User: The target is a lipocalin-like domain-containing protein from Odoribacter: MALGSHAETPEKKIIGKWYNPHTYRMSGELKGFQFKKGGKCKALGIKILDLKTWKIKDGNLIIEGDRLPQEPGEERSEYRTVEKIEILRNDSLRVLIAPPSRMGFLYVKKNKLPERQKENVSILNTQIM

The starting minibinder is: MEEALEEISELFKKHGYDAKLARKTFRDFLKKYKDIIKDYEPEEVDEMFFSYAREVLDRKRSQ

The predicted pose of the binder on its target:
Amino acid sequence: MALGSHAETPEKKIIGKWYNPHTYRMSGELKGFQFKKGGKCKALGIKILDLKTWKIKDGNLIIEGDRLPQEPGEERSEYRTVEKIEILRNDSLRVLIAPPSRMGFLYVKKNKLPERQKENVSILNTQIM
Amino acid sequence: MEEALEEISELFKKHGYDAKLARKTFRDFLKKYKDIIKDYEPEEVDEMFFSYAREVLDRKRSQ
Repeated sequence: MALGSHAETPEKKIIGKWYNPHTYRMSGELKGFQFKKGGKCKALGIKILDLKTWKIKDGNLIIEGDRLPQEPGEERSEYRTVEKIEILRNDSLRVLIAPPSRMGFLYVKKNKLPERQKENVSILNTQIM
Repeated sequence: MEEALEEISELFKKHGYDAKLARKTFRDFLKKYKDIIKDYEPEEVDEMFFSYAREVLDRKRSQ
């Protein structure tokens, strides 16, 4: 075994900012998560979430924090997700929200976001209507 | 998309919401993004729907 040949740990690879490319395609919004050393994290562009911590246990990404009140009279409530890591590479992260369901979310580094589409479809709708 | 709707319906049931909410979420997604999603492959549209549906679920209170 050669020195320095060990793979980077998931905890090291996940550090940084990750964005949902599909949300970006749909609305141009930069939404996702920032994972920091020491198990702290932030929501990016998701105003209803005040995230606090993350950890990886048994291949699951565990995120904890609070959901903020959205209407008068609502209270702050707990927010917690446990999502199985399906893919974690240098620039792509895919998680499964409810195995065995195939529903999953892809996140990418900012420089891997697709080019945002122009809104020429609304012009066509105006002409059709 | 039928398979994606089924997946969302099951997730919504786990959080105490019936299939009517999942079907409404799907119709709302299609109505709002109809003109955008036609430029993408079906698998990509499914993931767009998943992202939309998660935002709906995240806004709802857990039971």

Where do they meet?

Reply: Binder helix 1 lies against target Ile97 and Met103, and helix 2 against target Met26. Helix 3 runs from target His22 and Arg25 across to Phe105 and Tyr79. All structures and binding changes here are computed predictions, not experimental observations.

User: The first trial combines E7W and F50L. Both original residues touch target Met103, and binder Glu7 also hydrogen-bonds to target Ser101. Would this variant outcompete the start?

Reply: No, it is predicted to lose. No reliable binding arrangement emerges, so contacts cannot show which substitution is responsible. The start remains the incumbent, the best design so far.

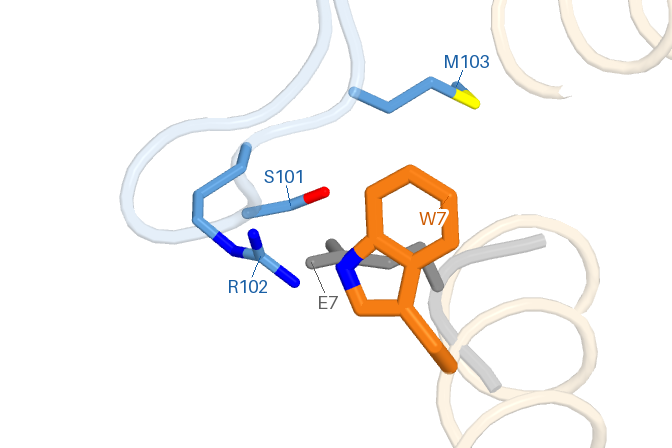
E7W overlaid on the earlier pose, with the old side chain gray, the new one orange, and target Ser101, Arg102 and Met103 blue. These views use one predicted model apiece and draw its polar contacts as dashes; some don't hold up in repeat predictions, and the text doesn't count them.

User: Binder Met48 nestles against target His22, Arg25 and Met26. Rate M48Y: helps, hurts, or neutral?

Reply: It hurts predicted binding badly, and the binder's placement becomes uncertain. A rigid ring probably cannot fit where flexible methionine does.

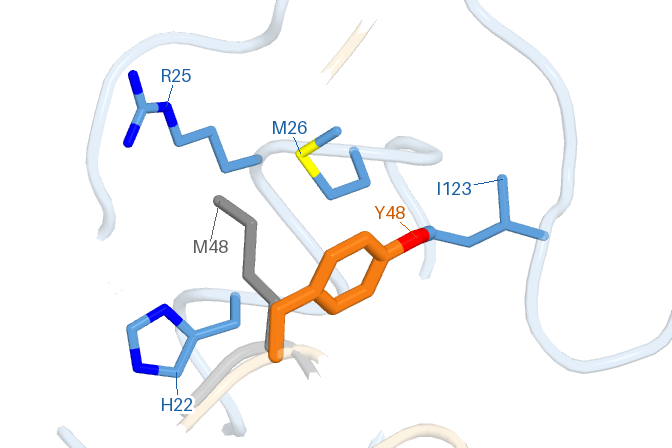
M48Y beside target His22, Arg25 and Met26.

User: Binder Phe50 touches target Met103, and binder Arg59 touches target Ile48. Does F50L with R59N gain or lose affinity?

Reply: Neither; predicted affinity is about the same, so the incumbent stays. The binder sits differently, with Leu50 grazing target His22 and Asn59 making no lasting contact. The contacts do not explain the tie.

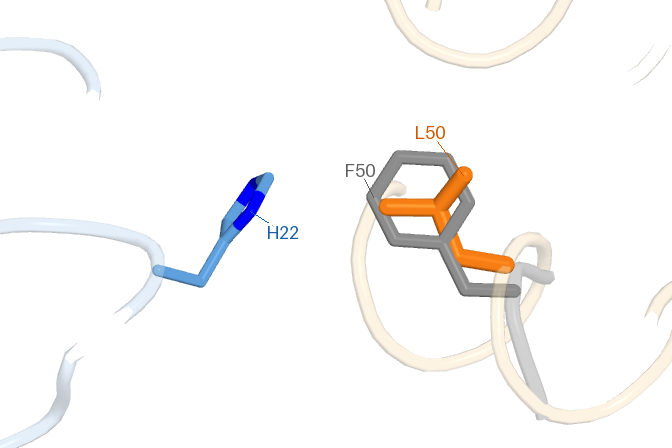
F50L near target His22, with the old binder overlaid on the new pose.

User: Binder Leu11 rests on target Ile97 and Met103, while binder Glu47 hydrogen-bonds to target His22 and pairs with Arg94. Would L11Y with E47A outcompete the incumbent?

Reply: Yes, it is predicted to, and both substitutions carry forward. Tyr11 keeps the same partners, and Ala47 touches target His22 without the polar bonds. Binder Arg61 stops leaning on target Glu74. The ring may cover the hydrophobic patch better, or alanine may stabilize the helix, but their effects cannot be separated.

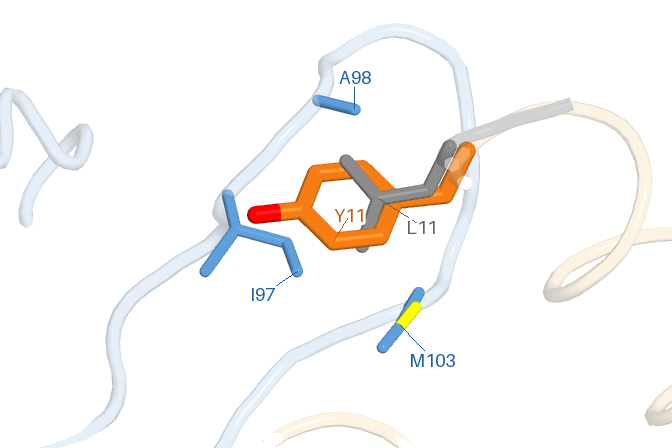
L11Y beside target Ile97, Ala98 and Met103.

User: Binder Phe29 brushes target Met26, and binder Glu44 forms a salt bridge with target Arg25. How do you rate F29L with E44M?

Reply: The pair hurts modelled binding. In a different pose, Leu29 grazes target Met103, while Met44 meets target Thr23, Lys31, Ile46, Phe105 and Tyr107. Losing the salt bridge may remove an interaction that orients the binder.

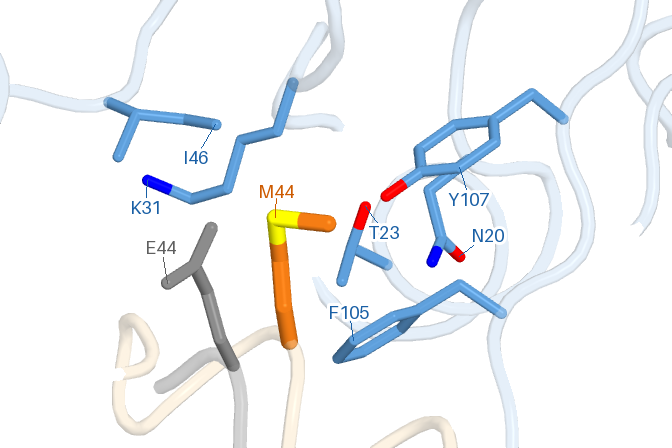
E44M among target Thr23, Lys31, Ile46, Phe105 and Tyr107, with the old binder overlaid on the new pose.

User: Binder Tyr11 covers target Ile97 and Met103. Explain whether Y11K gains or loses affinity.

Reply: It loses a great deal of predicted affinity. Lys11 hardly reaches target Met103, and the binder shifts, separating its Glu7 from target Ser101 and its Ile8 from target Met103. New contacts elsewhere apparently do not compensate. This patch seems to prefer leucine or tyrosine to a charged side chain.

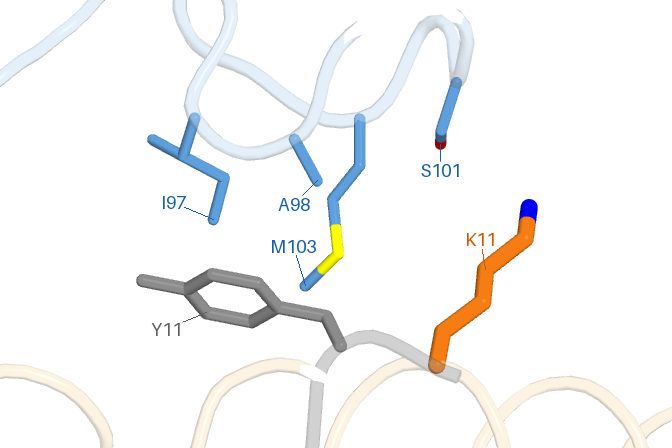
Y11K beside target Ile97, Ser101 and Met103.

User: Binder Glu7 now hydrogen-bonds to target Ser101 and the Arg102 backbone, and pairs with that arginine's charge. Would E7D outcompete the incumbent?

Reply: Plausibly not; they are modelled as evenly matched, and glutamate stays. The shorter Asp7 keeps only the salt bridge, suggesting that the hydrogen bonds add little.

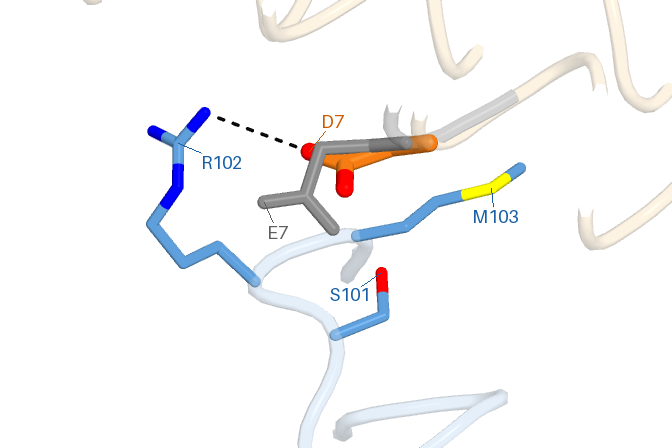
E7D beside target Ser101, Arg102 and Met103.

User: Binder Ala4 has no consistent contact with the target. Does A4L help, hurt, or neither?

Reply: It is neutral in the prediction and is not kept. Leu4 finds no steady partner either, so its extra surface probably goes unused.

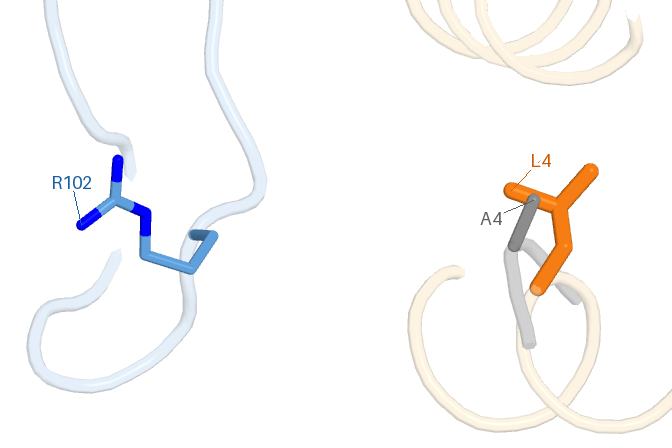
A4L with target Arg102.

User: Binder Asp58 touches and hydrogen-bonds to target Tyr79, and makes a backbone hydrogen bond to target Arg67. Does D58K gain or lose affinity?

Reply: It loses predicted affinity sharply, leaving no dependable pose. A long, positive side chain may be poorly suited to the surface around target Ile48 and Leu49, with Arg67 nearby.

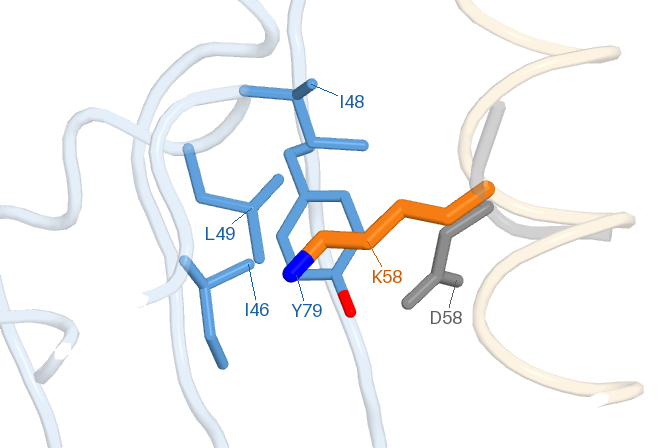
D58K overlaid on the earlier pose, near target Ile48, Leu49 and Tyr79.

User: Would D58L, replacing that same aspartate beside target Tyr79, outcompete the incumbent?

Reply: Yes, it is expected to, and it becomes the incumbent. Leu58 gives up the hydrogen bond to target Tyr79 but fits against its ring and target Ile48 and Leu49, keeping the backbone bond. Binder Arg61 also gains packing and a salt bridge with target Glu74. This largely hydrophobic patch seems to suit leucine better than either charge.

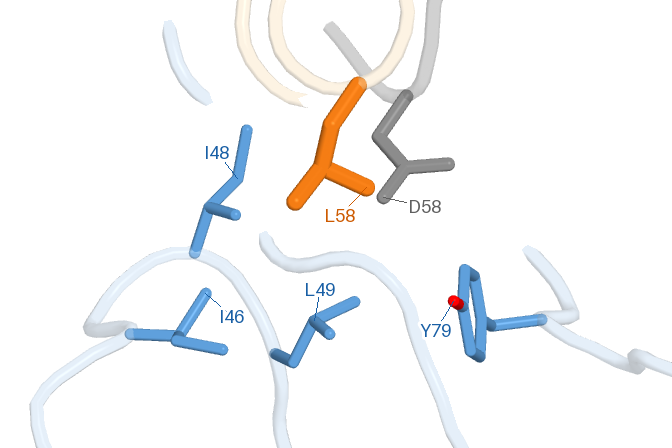
D58L beside target Ile48, Leu49 and Tyr79.

User: Binder Tyr40, in a loop, leans on target Arg25, and binder Ser51 hydrogen-bonds to target Asn20. Rate Y40M with S51F.

Reply: Together they hurt computed binding severely, and no clear docking arrangement remains. Phenylalanine cannot make serine's hydrogen bond and may crowd the interface, though losing Tyr40 could also matter.

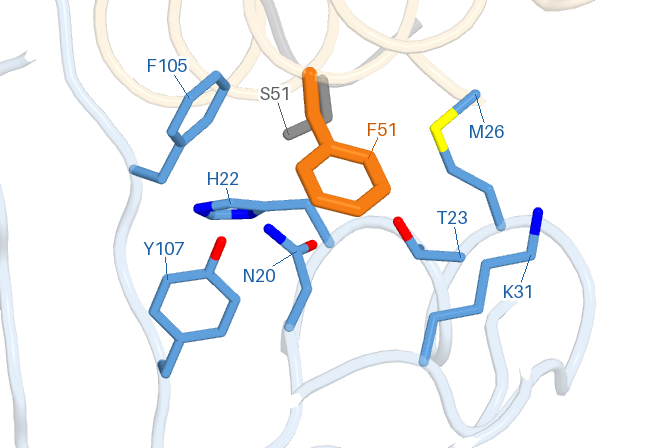
S51F among target Asn20, His22, Phe105 and Tyr107.

User: Binder Asp39 has no steady target partner. Binder Arg54 pairs with target Glu83, lies against Phe105 and hydrogen-bonds to Tyr107. Does D39Q with R54Y gain or lose affinity?

Reply: It loses affinity in the model. Gln39 skims target Lys118, while Tyr54 hydrogen-bonds to target Tyr79 and touches Ile97 and Phe105. The missing salt bridge to target Glu83 is a likely cause, and binder Arg61 also lets go of target Glu74.

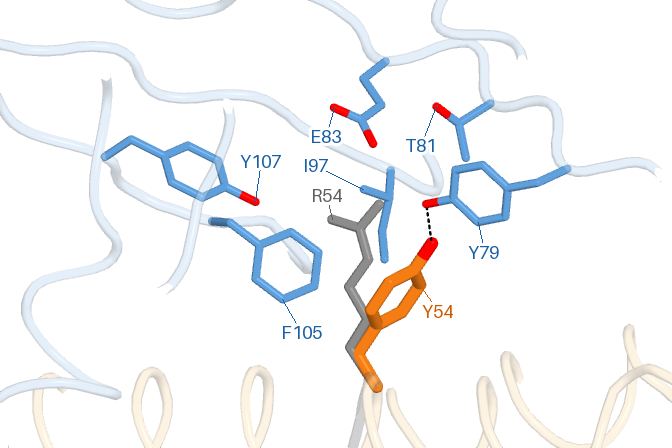
R54Y among target Tyr79, Glu83, Ile97 and Phe105.

User: Binder Lys60, just past helix 3, only grazes target Arg67. Would K60L outcompete the incumbent?

Reply: Plausibly not; their predicted binding is similar, so lysine stays. Leu60 makes no lasting contact. Binder Phe29 and Tyr52 settle onto target Met26 while binder Arg61 loses its salt bridge, changes that may cancel out.

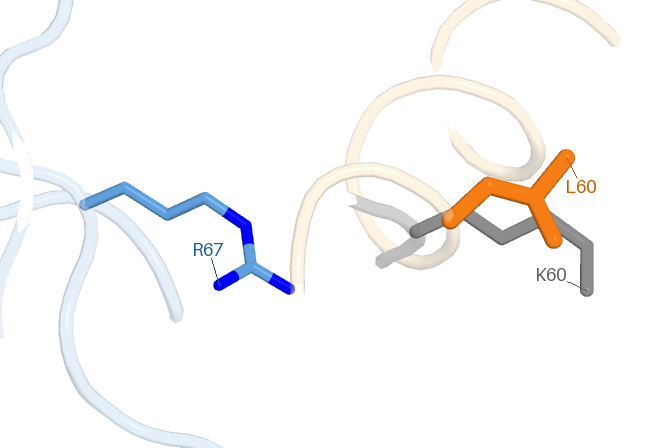
K60L with target Arg67.

User: Binder Ala47 touches target His22, and binder Ser51 bonds to target Asn20. Rate A47K with S51Y.

Reply: They hurt predicted binding greatly, and the binder cannot be placed with confidence. Both trials with a ring at binder position 51 fare badly, which suggests limited room, although neither isolates that substitution.

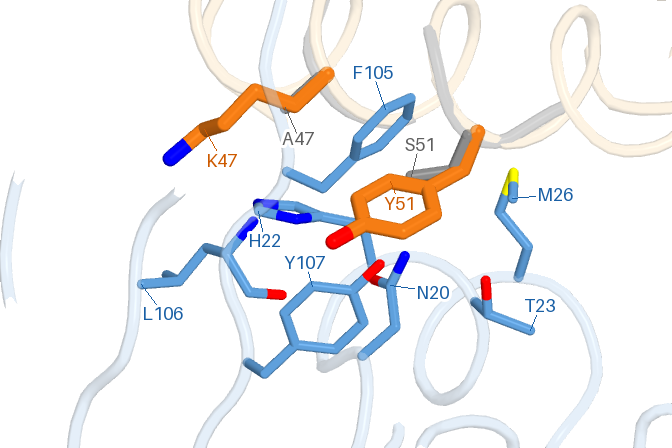
S51Y and A47K overlaid on the earlier pose, near target Asn20, His22 and Phe105.

User: Binder Glu7 pairs with target Arg102 and hydrogen-bonds along the loop from Ser101 to Met103. Binder Arg59 makes a backbone hydrogen bond to target Arg67. Does E7Q with R59Q gain or lose affinity?

Reply: Neither; computed affinity is conserved, and the incumbent stands. Gln7 trades its polar contacts for packing against target Met103. Gln59 keeps the backbone bond, which needs no particular side chain. Neither charge appears essential.

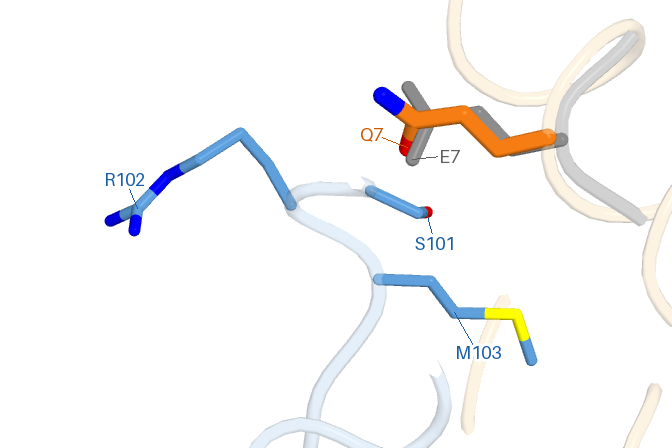
E7Q beside target Ser101, Arg102 and Met103.

User: Binder Phe29 lightly touches target Met26, and binder Asp46 forms a salt bridge with target Arg102. Would F29M with D46E outcompete the incumbent?

Reply: No, it is predicted to lose by a wide margin, with no trustworthy pose to explain why. Phe29 might support the binder's own fold, or the longer glutamate might misplace the charge.

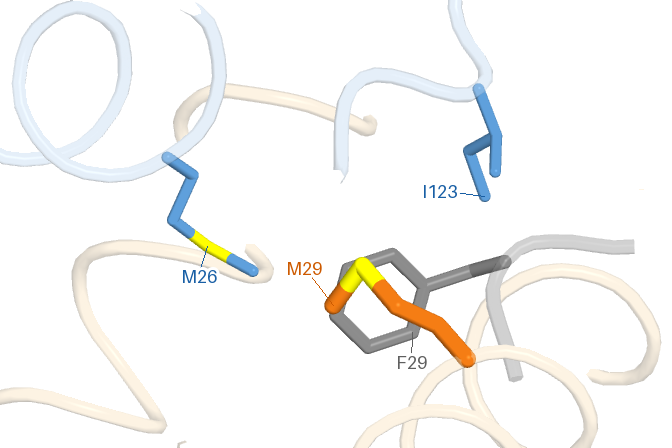
F29M near target Met26 and Ile123.

User: Binder Ile36 rests on target Met26, and binder Phe50 on target Met103. Rate I36L with F50Y.

Reply: The pair helps predicted binding and is carried forward. Leu36 and Tyr50 keep the same partners, while binder Arg61 loses its salt bridge to target Glu74. A closer fit around the methionines is possible, but the contacts neither explain the gain nor single out either substitution.

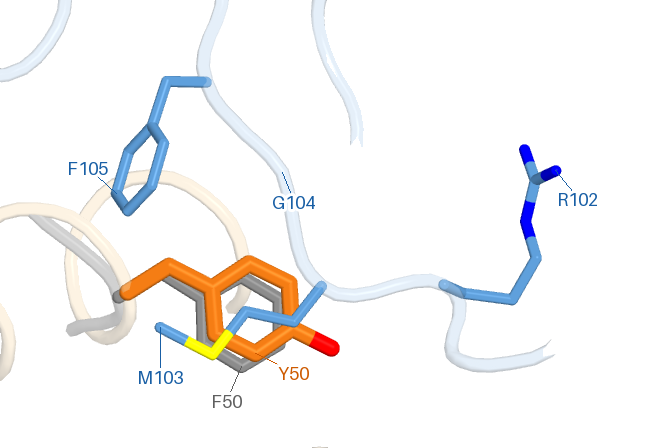
F50Y beside target Arg102, Met103 and Phe105.

User: Binder Glu10 has no stable target contact, while binder Met48 sits against target His22, Arg25 and Met26. Does E10L with M48Y gain or lose affinity?

Reply: It loses heavily in predicted affinity. Leu10 reaches target Ser101, and Tyr48 leaves target His22 and Arg25 to lie on Met26 and Ile128. The binder shifts, its Tyr33 leaving target Met26 and its Arg54 losing a hydrogen bond to target Tyr79. Given the result for M48Y alone, tyrosine is the likely cause.

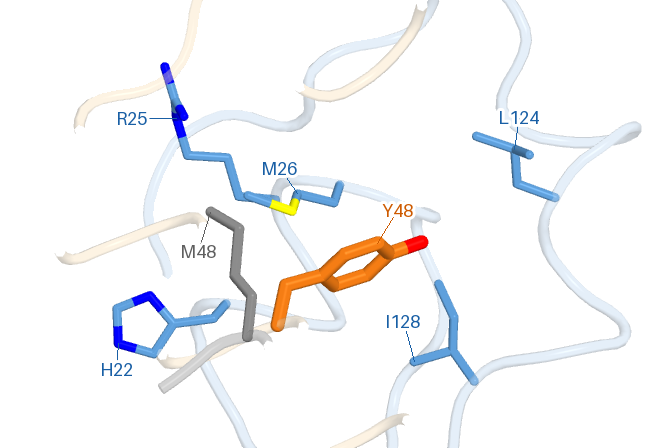
M48Y among target His22, Arg25, Met26 and Ile128.

User: Which design is best overall?

Reply: The one carrying L11Y, I36L, E47A, F50Y and D58L, which is predicted to bind far better than the start and has a confidently modelled interface: MEEALEEISEYFKKHGYDAKLARKTFRDFLKKYKDLIKDYEPEEVDAMFYSYAREVLLRKRSQ

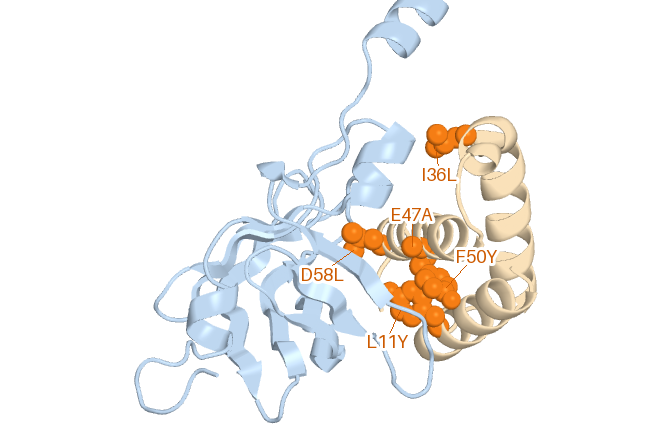
The final complex, with the target pale blue, the binder pale orange, and side chains that differ from the start as orange spheres.

User: What does this target want from a binder?

Reply: The predictions favor covering its hydrophobic patches. The clearest case is leucine at binder position 58, against target Ile48, Leu49 and Tyr79. They also favor binder Tyr11 and Tyr50 around target Met103, binder Leu36 on target Met26, and a small Ala47 by target His22, although each arrives as part of a pair.

The favored design keeps flexible Met48 and small, polar Ser51, along with salt bridges from binder Glu44 to target Arg25 and from binder Arg54 to target Glu83. Binder positions 4, 7, 59 and 60 tolerate some changes without predicted gain.

The predictions argue most directly against lysine at binder positions 11 and 58 and tyrosine at 48. Paired substitutions also suggest avoiding aromatic rings at 7, 51 and 54, and leaving Phe29 in place.